Biochemist: The target is an oxalate-binding protein from a BD1-7 clade bacterium: MKKLNIYADSTEAINGTDNTQWSALFDHEPLANVARIRLQPGIVQDRHFHRNGADIFIIIEGQGRLIYGDVSTKTEALVEEKSLEVARGDVYFIDPFQMHALENTGKNDLVWLNIAPGDHADIDCVYMR

The starting design is an antibody Fv, numbered sequentially along each chain: VH: QVQLLESGGGLVQPGGSLRLSCAASGFRVIDSAMSWVRQAPGKGLEWVSGINDIDDSTYYADSVKGRFTISRDNSKNTLYLQMNSLRAEDTAVYYCARVSRYGGGPLYTGYWGQGTLVTVSS VL: QSVLTQPPSASGTPGQRVTISCSGSSSNTEGYVISWYQQLPGTAPKLLIYKNSKRPSGVPDRFSGSKSGTSASLAISGLQSEDEADYYCSAYDYSTSRFVFGGGTKLTVL

A model of the two together, with the target as the first chain:
């Protein structure tokens, strides 16, 4: 049995290329990994999608804008881009071939949980070009 | 299954040029950060160059900067290392490697090829 | 010289526990995430430990890694003759966008 508090001091944070910082809370392969992810004010993630498995996102601090849209399974091109506001307490799912990126529209860090297959942080992460 | 197969090594004179190839299978090179790591005879591992999968930015060790160029041909699923102005100290086994990430950033070297020998000698 | 310093050699007898250190040269290395590679004679390196302490599938649990501050350690319990190899620690340095490798440790099984 493993227990962590998502608000406790984390272990080492790993930098993303888009000013995200990732704290691995659980590595529970092959079931799922849980990460706490932090994005600085005014920053937007790089747009991306996954080919397999879903992501669950839980917004735990701050407010932002979710950028999303369907990706063609044949061409891997974005079909349409939409956005909606997200805030603390929101939960959403991203399915395979759904582009997504979070933008921090607030003045403080935007912080969320990501629950997903472990390879979504690595080999099954396709950036829009 | 991830596989990496280097080729293009051989004997070359100082000041010469050589292009190494790394044929990849089991993953797409466009979707992965990749690197070259070398090992001089009887010596340790030295990271040489990398290319990321987000914006294709390239990075080089100081010892090779300006002389070596990393690139890839995504239609052939192949990574390259163009080596120019070769020196005796570039003599090494050159490994192609797939870099594993966490959260978009590089973290460790998950997969290695078997290497190709480059010998720079007059 | 190296940002990550390893002893050049280590030794042990079959059945014993051996540790190999990997020391960072500055406070910048406190944030490093350490991976370890085993290189058997005449072969390519292979991933042994990642994320400081995780084992990939197929690596025996007698191999373990740890990190505290700027120091990391690879431990091999129940030492076997096939563990005779070179061992390298490594990390990605985000400030330079480069991987760094320790100088390597030659492990001899007596």
């Amino acid at each position: 049995m493993k227990k962590l508090n998502i608000y406790a001091d984390s272990t080492e944070a790993i930098n993303g290329t888009d000013n995200t910082q990732w704290s691995a809370l659980f590595d529970h392969e092959p079931l799922a990994n849980v990460a706490r992810i932090r994005l600085q004010p005014g920053i937007v993630q790089d747009r991306h999608f996954h080919r397999n498995g879903a992501d669950i996102f839980i917004i735990i601090e701050g407010q932002g804008r979710l950028i999303y849209g369907d990706v063609s399974t044949k061409t891997e091109a974005l079909v349409e881009e939409k956005s909606l506001e997200v805030a603390r307490g929101d939960v959403y799912f991203i399915d395979p071939f759904q582009m997504h990126a979070l933008e921090n529209t607030g003045k403080n860090d935007l912080v969320w949980l990501n629950i997903a297959p472990g390879d979504h942080a690595d080999i099954d992460c396709v950036y829009m070009r | 299954q991830v596989q990496l197969l280097e080729s293009g090594g051989g004997l070359v004179q100082p000041g010469g040029s050589l292009r190494l190839s790394c044929a990849a299978s089991g993953f797409r090179v466009i979707d992965s950060a990749m690197s070259w790591v070398r090992q001089a005879p009887g010596k340790g591992l030295e990271w040489v160059s990398g290319i990321n999968d987000i914006d294709d930015s390239t990075y080089y060790a100081d010892s090779v900067k300006g002389r070596f160029t990393i690139s890839r041909d995504n239609s052939k699923n192949t990574l390259y290392l163009q080596m120019n102005s070769l020196r005796a100290e570039d003599t090494a086994v050159y490994y192609c490697a797939r870099v594993s990430r966490y959260g978009g950033g590089p973290l460790y070297t998950g997969y290695w090829g078997q290497g190709t020998l480059v010998t720079v000698s007059s | 010289q190296s940002v990550l310093t390893q002893p050049p050699s280590a030794s042990g007898t079959p059945g014993q526990r051996v540790t190999i250190s990997c020391s960072g040269s500055s406070s910048n290395t406190e944030g490093y995430v350490i991976s370890w590679y085993q290189q058997l004679p005449g072969t390519a390196p292979k991933l042994l430990i990642y994320k400081n302490s995780k084992r990939p599938s197929g690596v025996p649990d007698r191999f373990s890694g740890s990190k505290s501050g700027t120091s990391a350690s690879l431990a091999i319990s129940g030492l076997q003759s096939e563990d005779e190899a070179d061992y390298y620690c490594s990390a990605y340095d985000y400030s330079t966008s480069r991987f760094v490798f320790g100088g390597g440790t030659k492990l001899t099984v007596l």

How does it sit?

Structural biologist: The structures and the effects on binding all come from computation, not measurement. CDR-H3 is central: heavy-chain Tyr102 lies against target Ile14, Trp22, Ala24 and Ala121, while heavy-chain Arg98 and Arg101 engage target Asp122. Heavy-chain Arg28, Asp31 and Asp56 form salt bridges with target Glu76, Arg51 and Arg129, respectively. The light chain meets target Glu12, Ile14 and Asn15. This is our baseline, which a variant replaces only by improving on it.

Biochemist: What happens with heavy-chain G103Y and G104S?

Structural biologist: That variant is predicted to bind more weakly. In CDR-H3, Gly103 shares a backbone hydrogen bond with target Ala121, while Gly104 only grazes the surface. The variant has no reliable placement, so contacts cannot explain the decline.

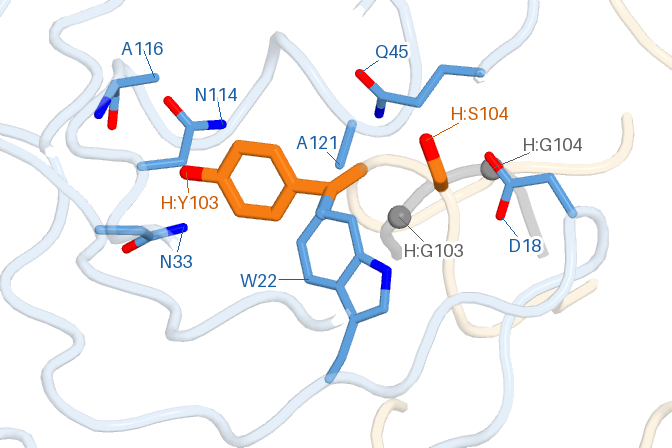
Heavy-chain G103Y and G104S near target Trp22, Asn114 and Ala121, with old side chains gray, new ones orange and target residues blue. The close-ups each come from a single predicted structure, whose polar contacts are dashed; only those that persist from model to model count as bonds in the text.

Biochemist: And heavy-chain D53A, V99L and G105L with light-chain Y32P?

Structural biologist: By the model, it is less likely to bind. Heavy-chain Asp53 has a backbone hydrogen bond to target Arg129; the other positions make little or no contact. Larger leucines or a restrictive proline could reshape the loops, but the new pose is too uncertain to tell.

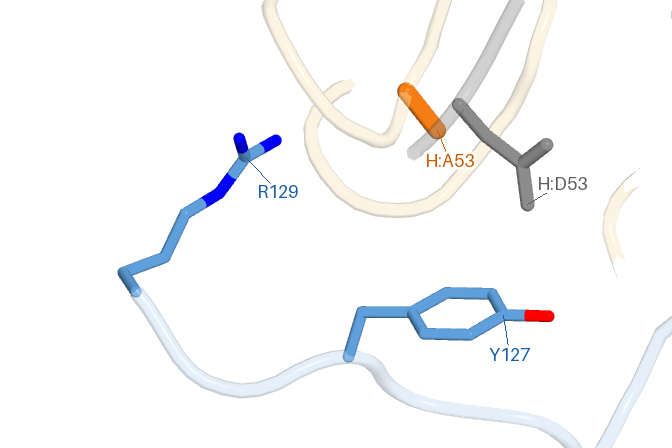
Heavy-chain D53A beside target Tyr127 and Arg129.

Biochemist: What about heavy-chain R28Y and G104S?

Structural biologist: It is expected to be a weaker binder. Arg28, in CDR-H1, pairs with target Glu76 while sitting near the like-charged target Arg51. Tyrosine removes both attraction and repulsion, possibly a poor trade, though its effect cannot be separated from the serine's.

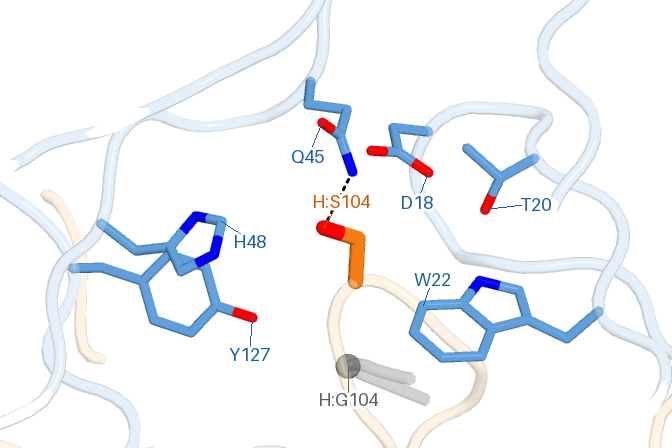
Heavy-chain G104S with target Asp18, Thr20 and Trp22.

Biochemist: How does heavy-chain L107M with light-chain K51Y fare?

Structural biologist: The prediction is weaker binding. Heavy-chain Leu107 rests against target Ile14, and light-chain Lys51 has no consistent partner. Flexible methionine may fit that hydrophobic spot less well than branched leucine, but there is no dependable pose to support this.

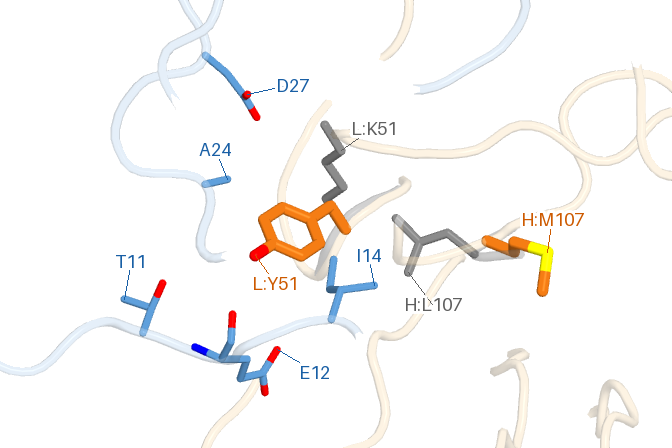
Light-chain K51Y and heavy-chain L107M, overlaid on the baseline pose near target Glu12, Ile14 and Ala24.

Biochemist: And heavy-chain D53N with Y102K?

Structural biologist: This one is predicted to bind more weakly. Asparagine neutralizes a CDR-H2 residue near target Arg129, while lysine replaces the CDR-H3 ring lying against target Ile14 and Trp22. A charge would plausibly be costly in such nonpolar surroundings, though neither substitution is isolated.

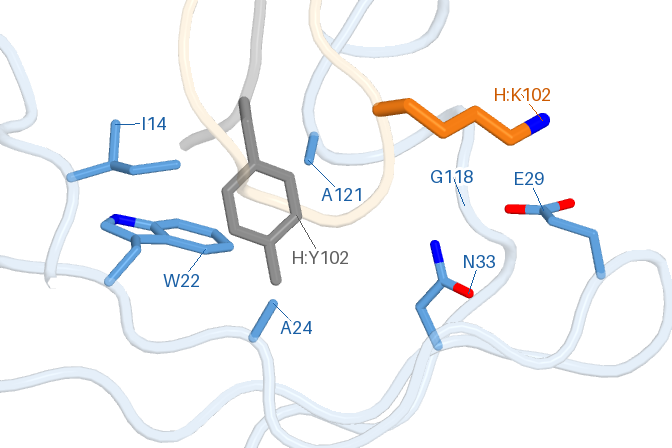
Heavy-chain Y102K, overlaid on the baseline pose among target Ile14, Trp22, Ala24 and Ala121.

Biochemist: What of heavy-chain I54Y, R101F and L107F with light-chain Y94L?

Structural biologist: The model makes it less likely to bind. Heavy-chain Arg101 hydrogen-bonds to the backbone of target Asp122 and Cys125, and light-chain Tyr94 to that of target Asn15. Their replacements' side chains cannot do this. Larger rings also replace heavy-chain Ile54, against target Thr17 and Tyr127, and heavy-chain Leu107, against target Ile14. Any of these could contribute.

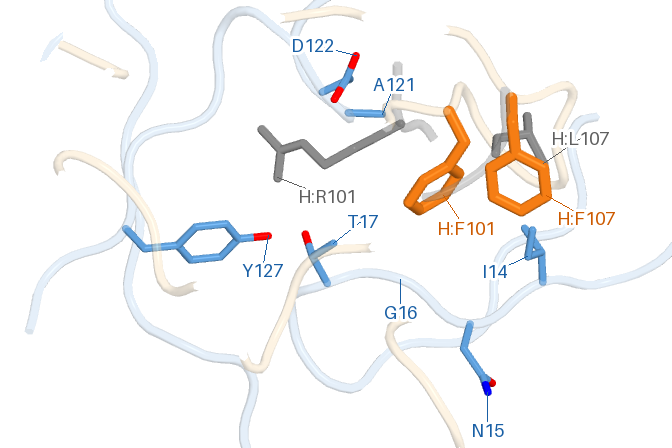
Heavy-chain R101F and L107F with target Ile14, Ala121 and Asp122.

Biochemist: How about heavy-chain I30W and Y102M?

Structural biologist: A weaker binder is expected. Ile30, in CDR-H1, lies against target Arg129, where tryptophan would need more room. Methionine keeps heavy-chain position 102 hydrophobic but lacks the flat ring beside target Trp22. Shape may matter at either site, although the variant's placement is unresolved.

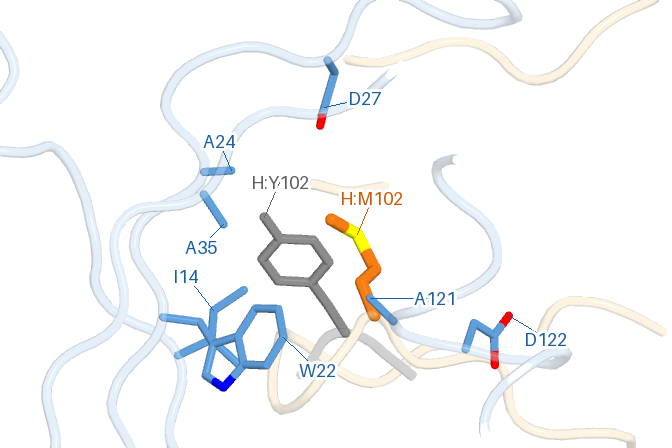
Heavy-chain Y102M, overlaid on the baseline pose near target Trp22, Ala24 and Ala35.

Biochemist: And heavy-chain Y102S with light-chain V33Y?

Structural biologist: It is predicted to bind more weakly, so the starting design remains the baseline. Both original residues touch target Ile14. Serine would cover less of the hydrophobic patch, and the new tyrosine might crowd it. The replacements of heavy-chain Tyr102 suggest that its ring matters, though each comes with another substitution.

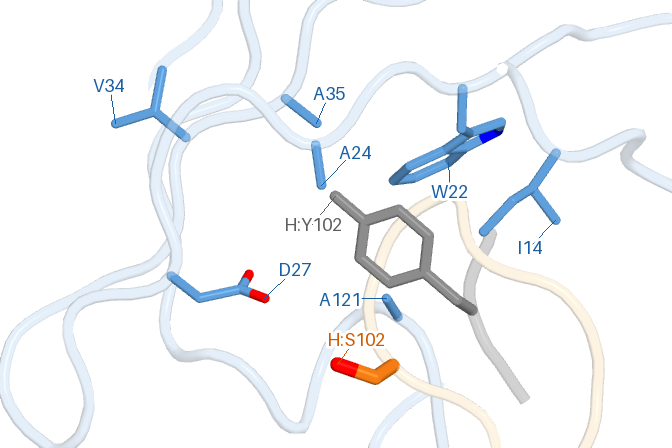
Heavy-chain Y102S, overlaid on the baseline pose near target Ile14, Trp22 and Ala121.

Biochemist: What about heavy-chain D53N, G103Y and G105A with light-chain K51Y?

Structural biologist: This variant is predicted to bind more tightly, and all four substitutions enter the baseline. Heavy-chain Tyr103 keeps glycine's backbone bond to target Ala121 and adds packing against target Trp22, His120 and Ala121. Heavy-chain Ala105 and light-chain Tyr51 both reach target Ile14, and heavy-chain Gly104 gains backbone hydrogen bonding to target Thr17.

In exchange, heavy-chain Asn53 only brushes target Arg129, heavy-chain Arg101 loses its packing against target Asp122, and light-chain Tyr94 loses its hydrogen bond to target Asn15. Covering more nonpolar surface plausibly outweighs that. Three of these substitutions also appear in earlier, rejected variants, so the combination seems to matter.

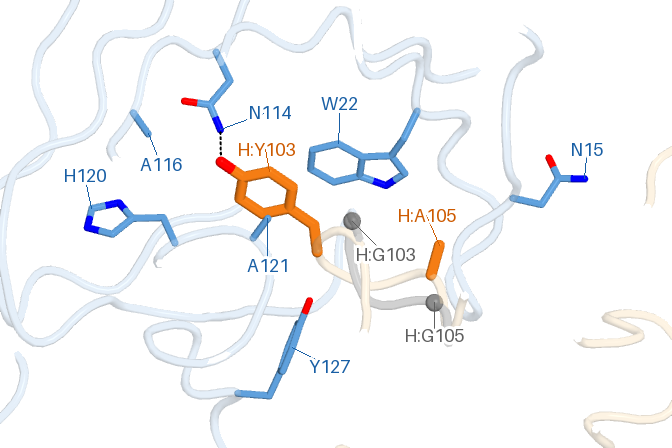
Heavy-chain G103Y and G105A with target Asn15, Trp22, His120 and Ala121.

Biochemist: What do heavy-chain D56Q and light-chain G31N do?

Structural biologist: The result is expected to be a much weaker binder. Glutamine removes the charge behind the CDR-H2 salt bridge to target Arg129. Light-chain Gly31 has no steady contact, though replacing it could alter CDR-L1. Without a trustworthy pose, the cause stays open.

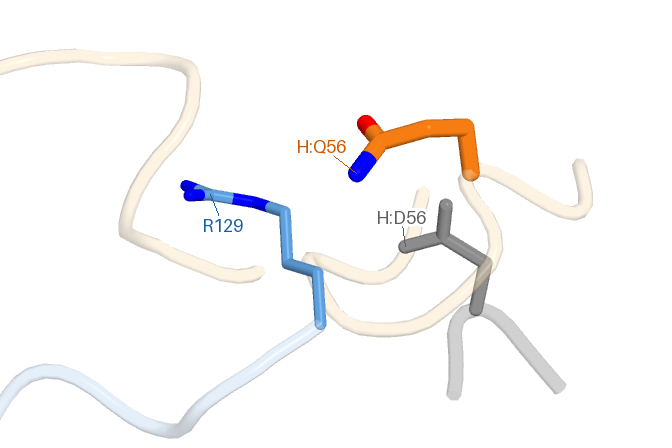
Heavy-chain D56Q beside target Arg129.

Biochemist: And heavy-chain G104S with light-chain Y32L?

Structural biologist: It is more likely to bind, by the model, and both substitutions are kept. Heavy-chain Ser104 retains the backbone bonds to target Thr17 and Tyr127 and settles against target Gly16. Its small polar side chain adds hydrogen bonds to target Asp18, Thr20 and Trp22. Light-chain position 32 has no lasting contact before or after.

The contacts point toward serine without isolating it. Since G104S also appears in two rejected variants, I infer that it may need the remodelled loop to position its hydroxyl.

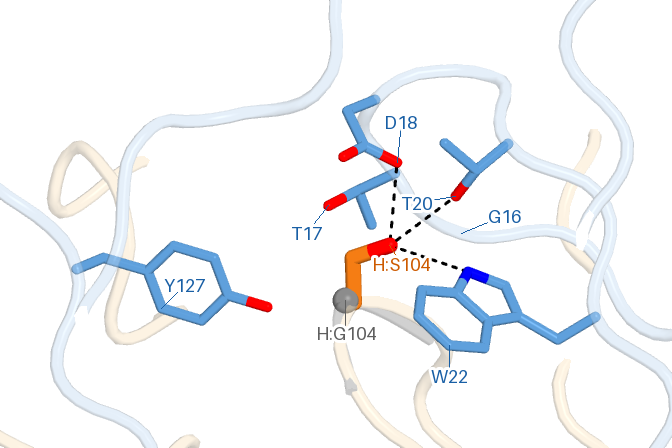
Heavy-chain G104S among target Gly16, Thr17, Asp18, Thr20 and Trp22.

Biochemist: How does heavy-chain D56R with light-chain S97P fare?

Structural biologist: Tighter binding is predicted, so both join the baseline. Heavy-chain Arg56 trades the salt bridge for packing against target Arg129, despite their like charges. Heavy-chain Ile54 gains contact with target Asp46, and light-chain Tyr51 with target Glu12, while heavy-chain Asn53 loses a backbone bond it makes to target Arg129 in the preceding baseline. Light-chain position 97, in CDR-L3, still has no steady partner.

Arginines can stack, and proline may stiffen its loop, but neither explanation is established. The salt bridge is apparently dispensable, so its loss alone is a poor explanation for the D56Q variant.

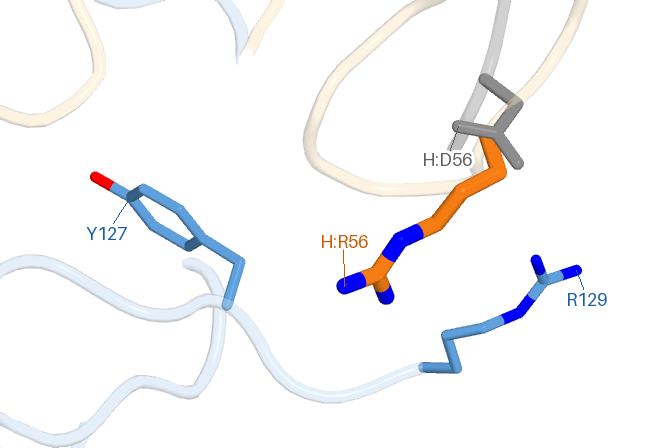
Heavy-chain D56R with target Tyr127 and Arg129.

Biochemist: What about heavy-chain D31Q, N53L, Y102V and Y103F?

Structural biologist: That is predicted to bind far more weakly. Glutamine cannot keep the CDR-H1 salt bridge to target Arg51, valine offers less surface to target Trp22 and the nearby alanines, and phenylalanine lacks the hydroxyl that now bonds to target Asn114. Heavy-chain Asn53 only skims target Tyr127. Several plausible losses coincide, so none can be singled out.

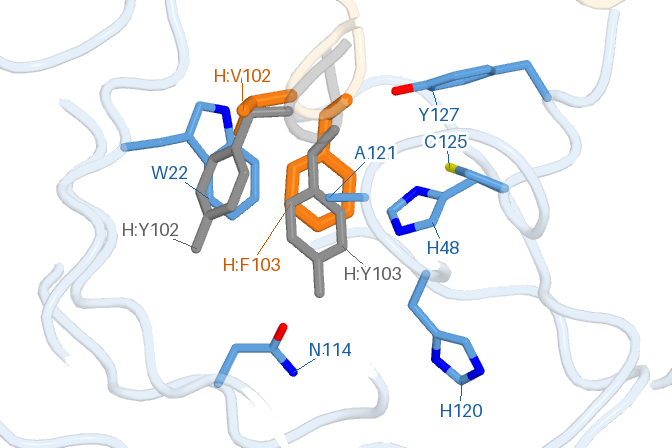
Heavy-chain Y103F and Y102V with target Trp22, Asn114, His120 and Ala121.

Biochemist: And heavy-chain P106L with light-chain T96S?

Structural biologist: By the model, it is much less likely to bind. Heavy-chain Pro106 rests on target Thr17, whereas light-chain Thr96 has no regular contact. Proline's rigid ring may hold CDR-H3 in shape, but no convincing pose emerges to check that.

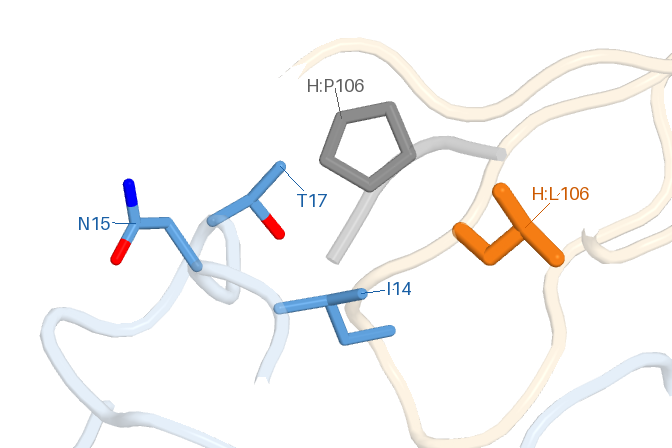
Heavy-chain P106L near target Ile14, Asn15 and Thr17.

Biochemist: What happens with heavy-chain D31S, R101M and L107R plus light-chain Y92L?

Structural biologist: A far weaker binder is expected. Heavy-chain Asp31 and Arg101 lose the charges that pair with target Arg51 and Asp122, while L107R brings a charge toward the nonpolar target Ile14. Light-chain Tyr92 has only glancing contact with target Thr17. The charge changes are reasonable suspects, but the new arrangement is uncertain.

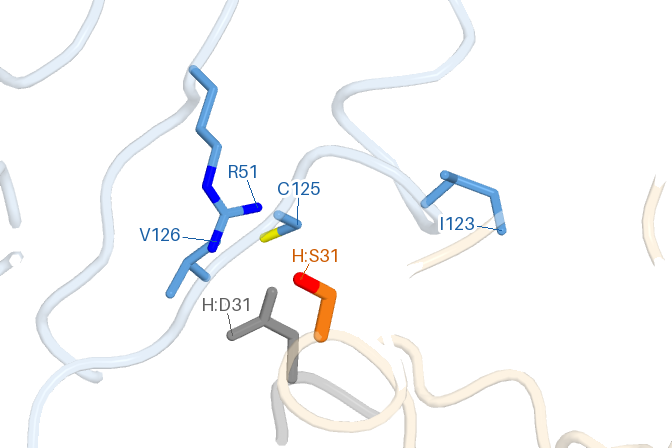
Heavy-chain D31S, overlaid on the baseline pose near target Arg51 and Val126.

Biochemist: How about heavy-chain Y103L with light-chain Y51F?

Structural biologist: It is predicted to bind much more weakly, and the baseline stands. Heavy-chain Tyr103 lies against target Trp22 and His120 and bonds to target Asn114. Light-chain Tyr51, in CDR-L2, covers target Ile14 and bonds to the backbone of target Glu12. Both replacements remove a hydroxyl, and leucine also removes the ring, suggesting that at least one site depends on tyrosine's mix of packing and hydrogen bonding.

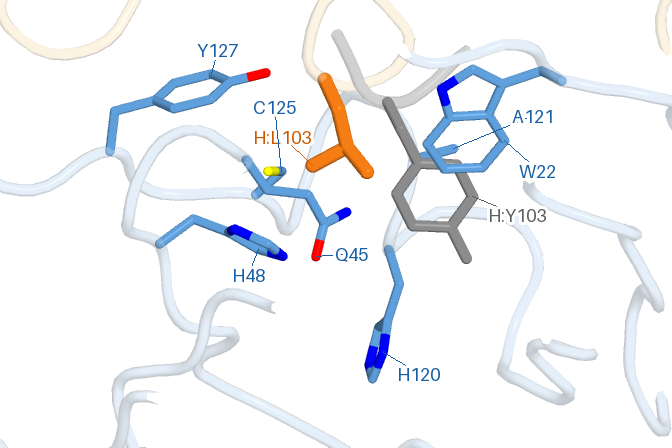
Heavy-chain Y103L with target Trp22, His120 and Ala121.

Biochemist: Which design is best overall?

Structural biologist: The one carrying heavy-chain D53N, D56R, G103Y, G104S and G105A with light-chain Y32L, K51Y and S97P. It is predicted to bind far more tightly than the start, with moderate confidence in its interface. Its sequence is: VH: QVQLLESGGGLVQPGGSLRLSCAASGFRVIDSAMSWVRQAPGKGLEWVSGINNIDRSTYYADSVKGRFTISRDNSKNTLYLQMNSLRAEDTAVYYCARVSRYYSAPLYTGYWGQGTLVTVSS VL: QSVLTQPPSASGTPGQRVTISCSGSSSNTEGLVISWYQQLPGTAPKLLIYYNSKRPSGVPDRFSGSKSGTSASLAISGLQSEDEADYYCSAYDYSTPRFVFGGGTKLTVL

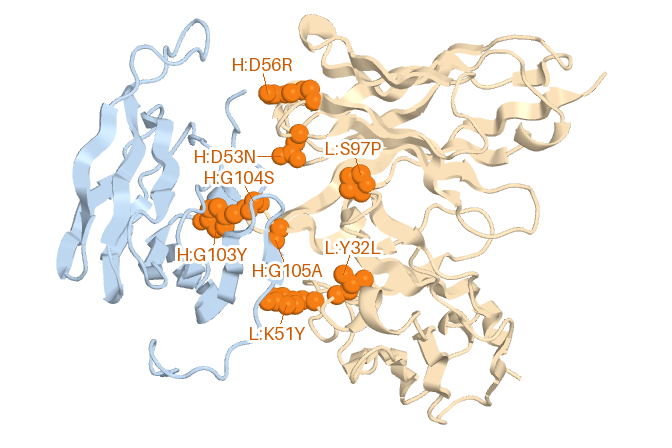
The final complex, with the target pale blue, the binder pale orange and side chains that differ from the start as orange spheres.

Biochemist: So what does this target want from a binder?

Structural biologist: The predictions favor a CDR-H3 with tyrosines at heavy-chain 102 and 103 around target Trp22 and Ala121, followed by a serine reaching target Asp18 and Thr20, and proline at heavy-chain 106. They favor covering target Ile14 with heavy-chain Ala105 and Leu107 and light-chain Val33 and Tyr51. Around that core, heavy-chain Asp31 complements target Arg51, heavy-chain Arg28 target Glu76, and heavy-chain Arg98 and Arg101 target Asp122. Target Arg129 does not appear to need an acidic partner.

The predictions argue against stripping the central rings or hydroxyls, putting charges on the hydrophobic patch, or neutralizing the retained salt bridges. Because the substitutions come in groups, these preferences are best supported together.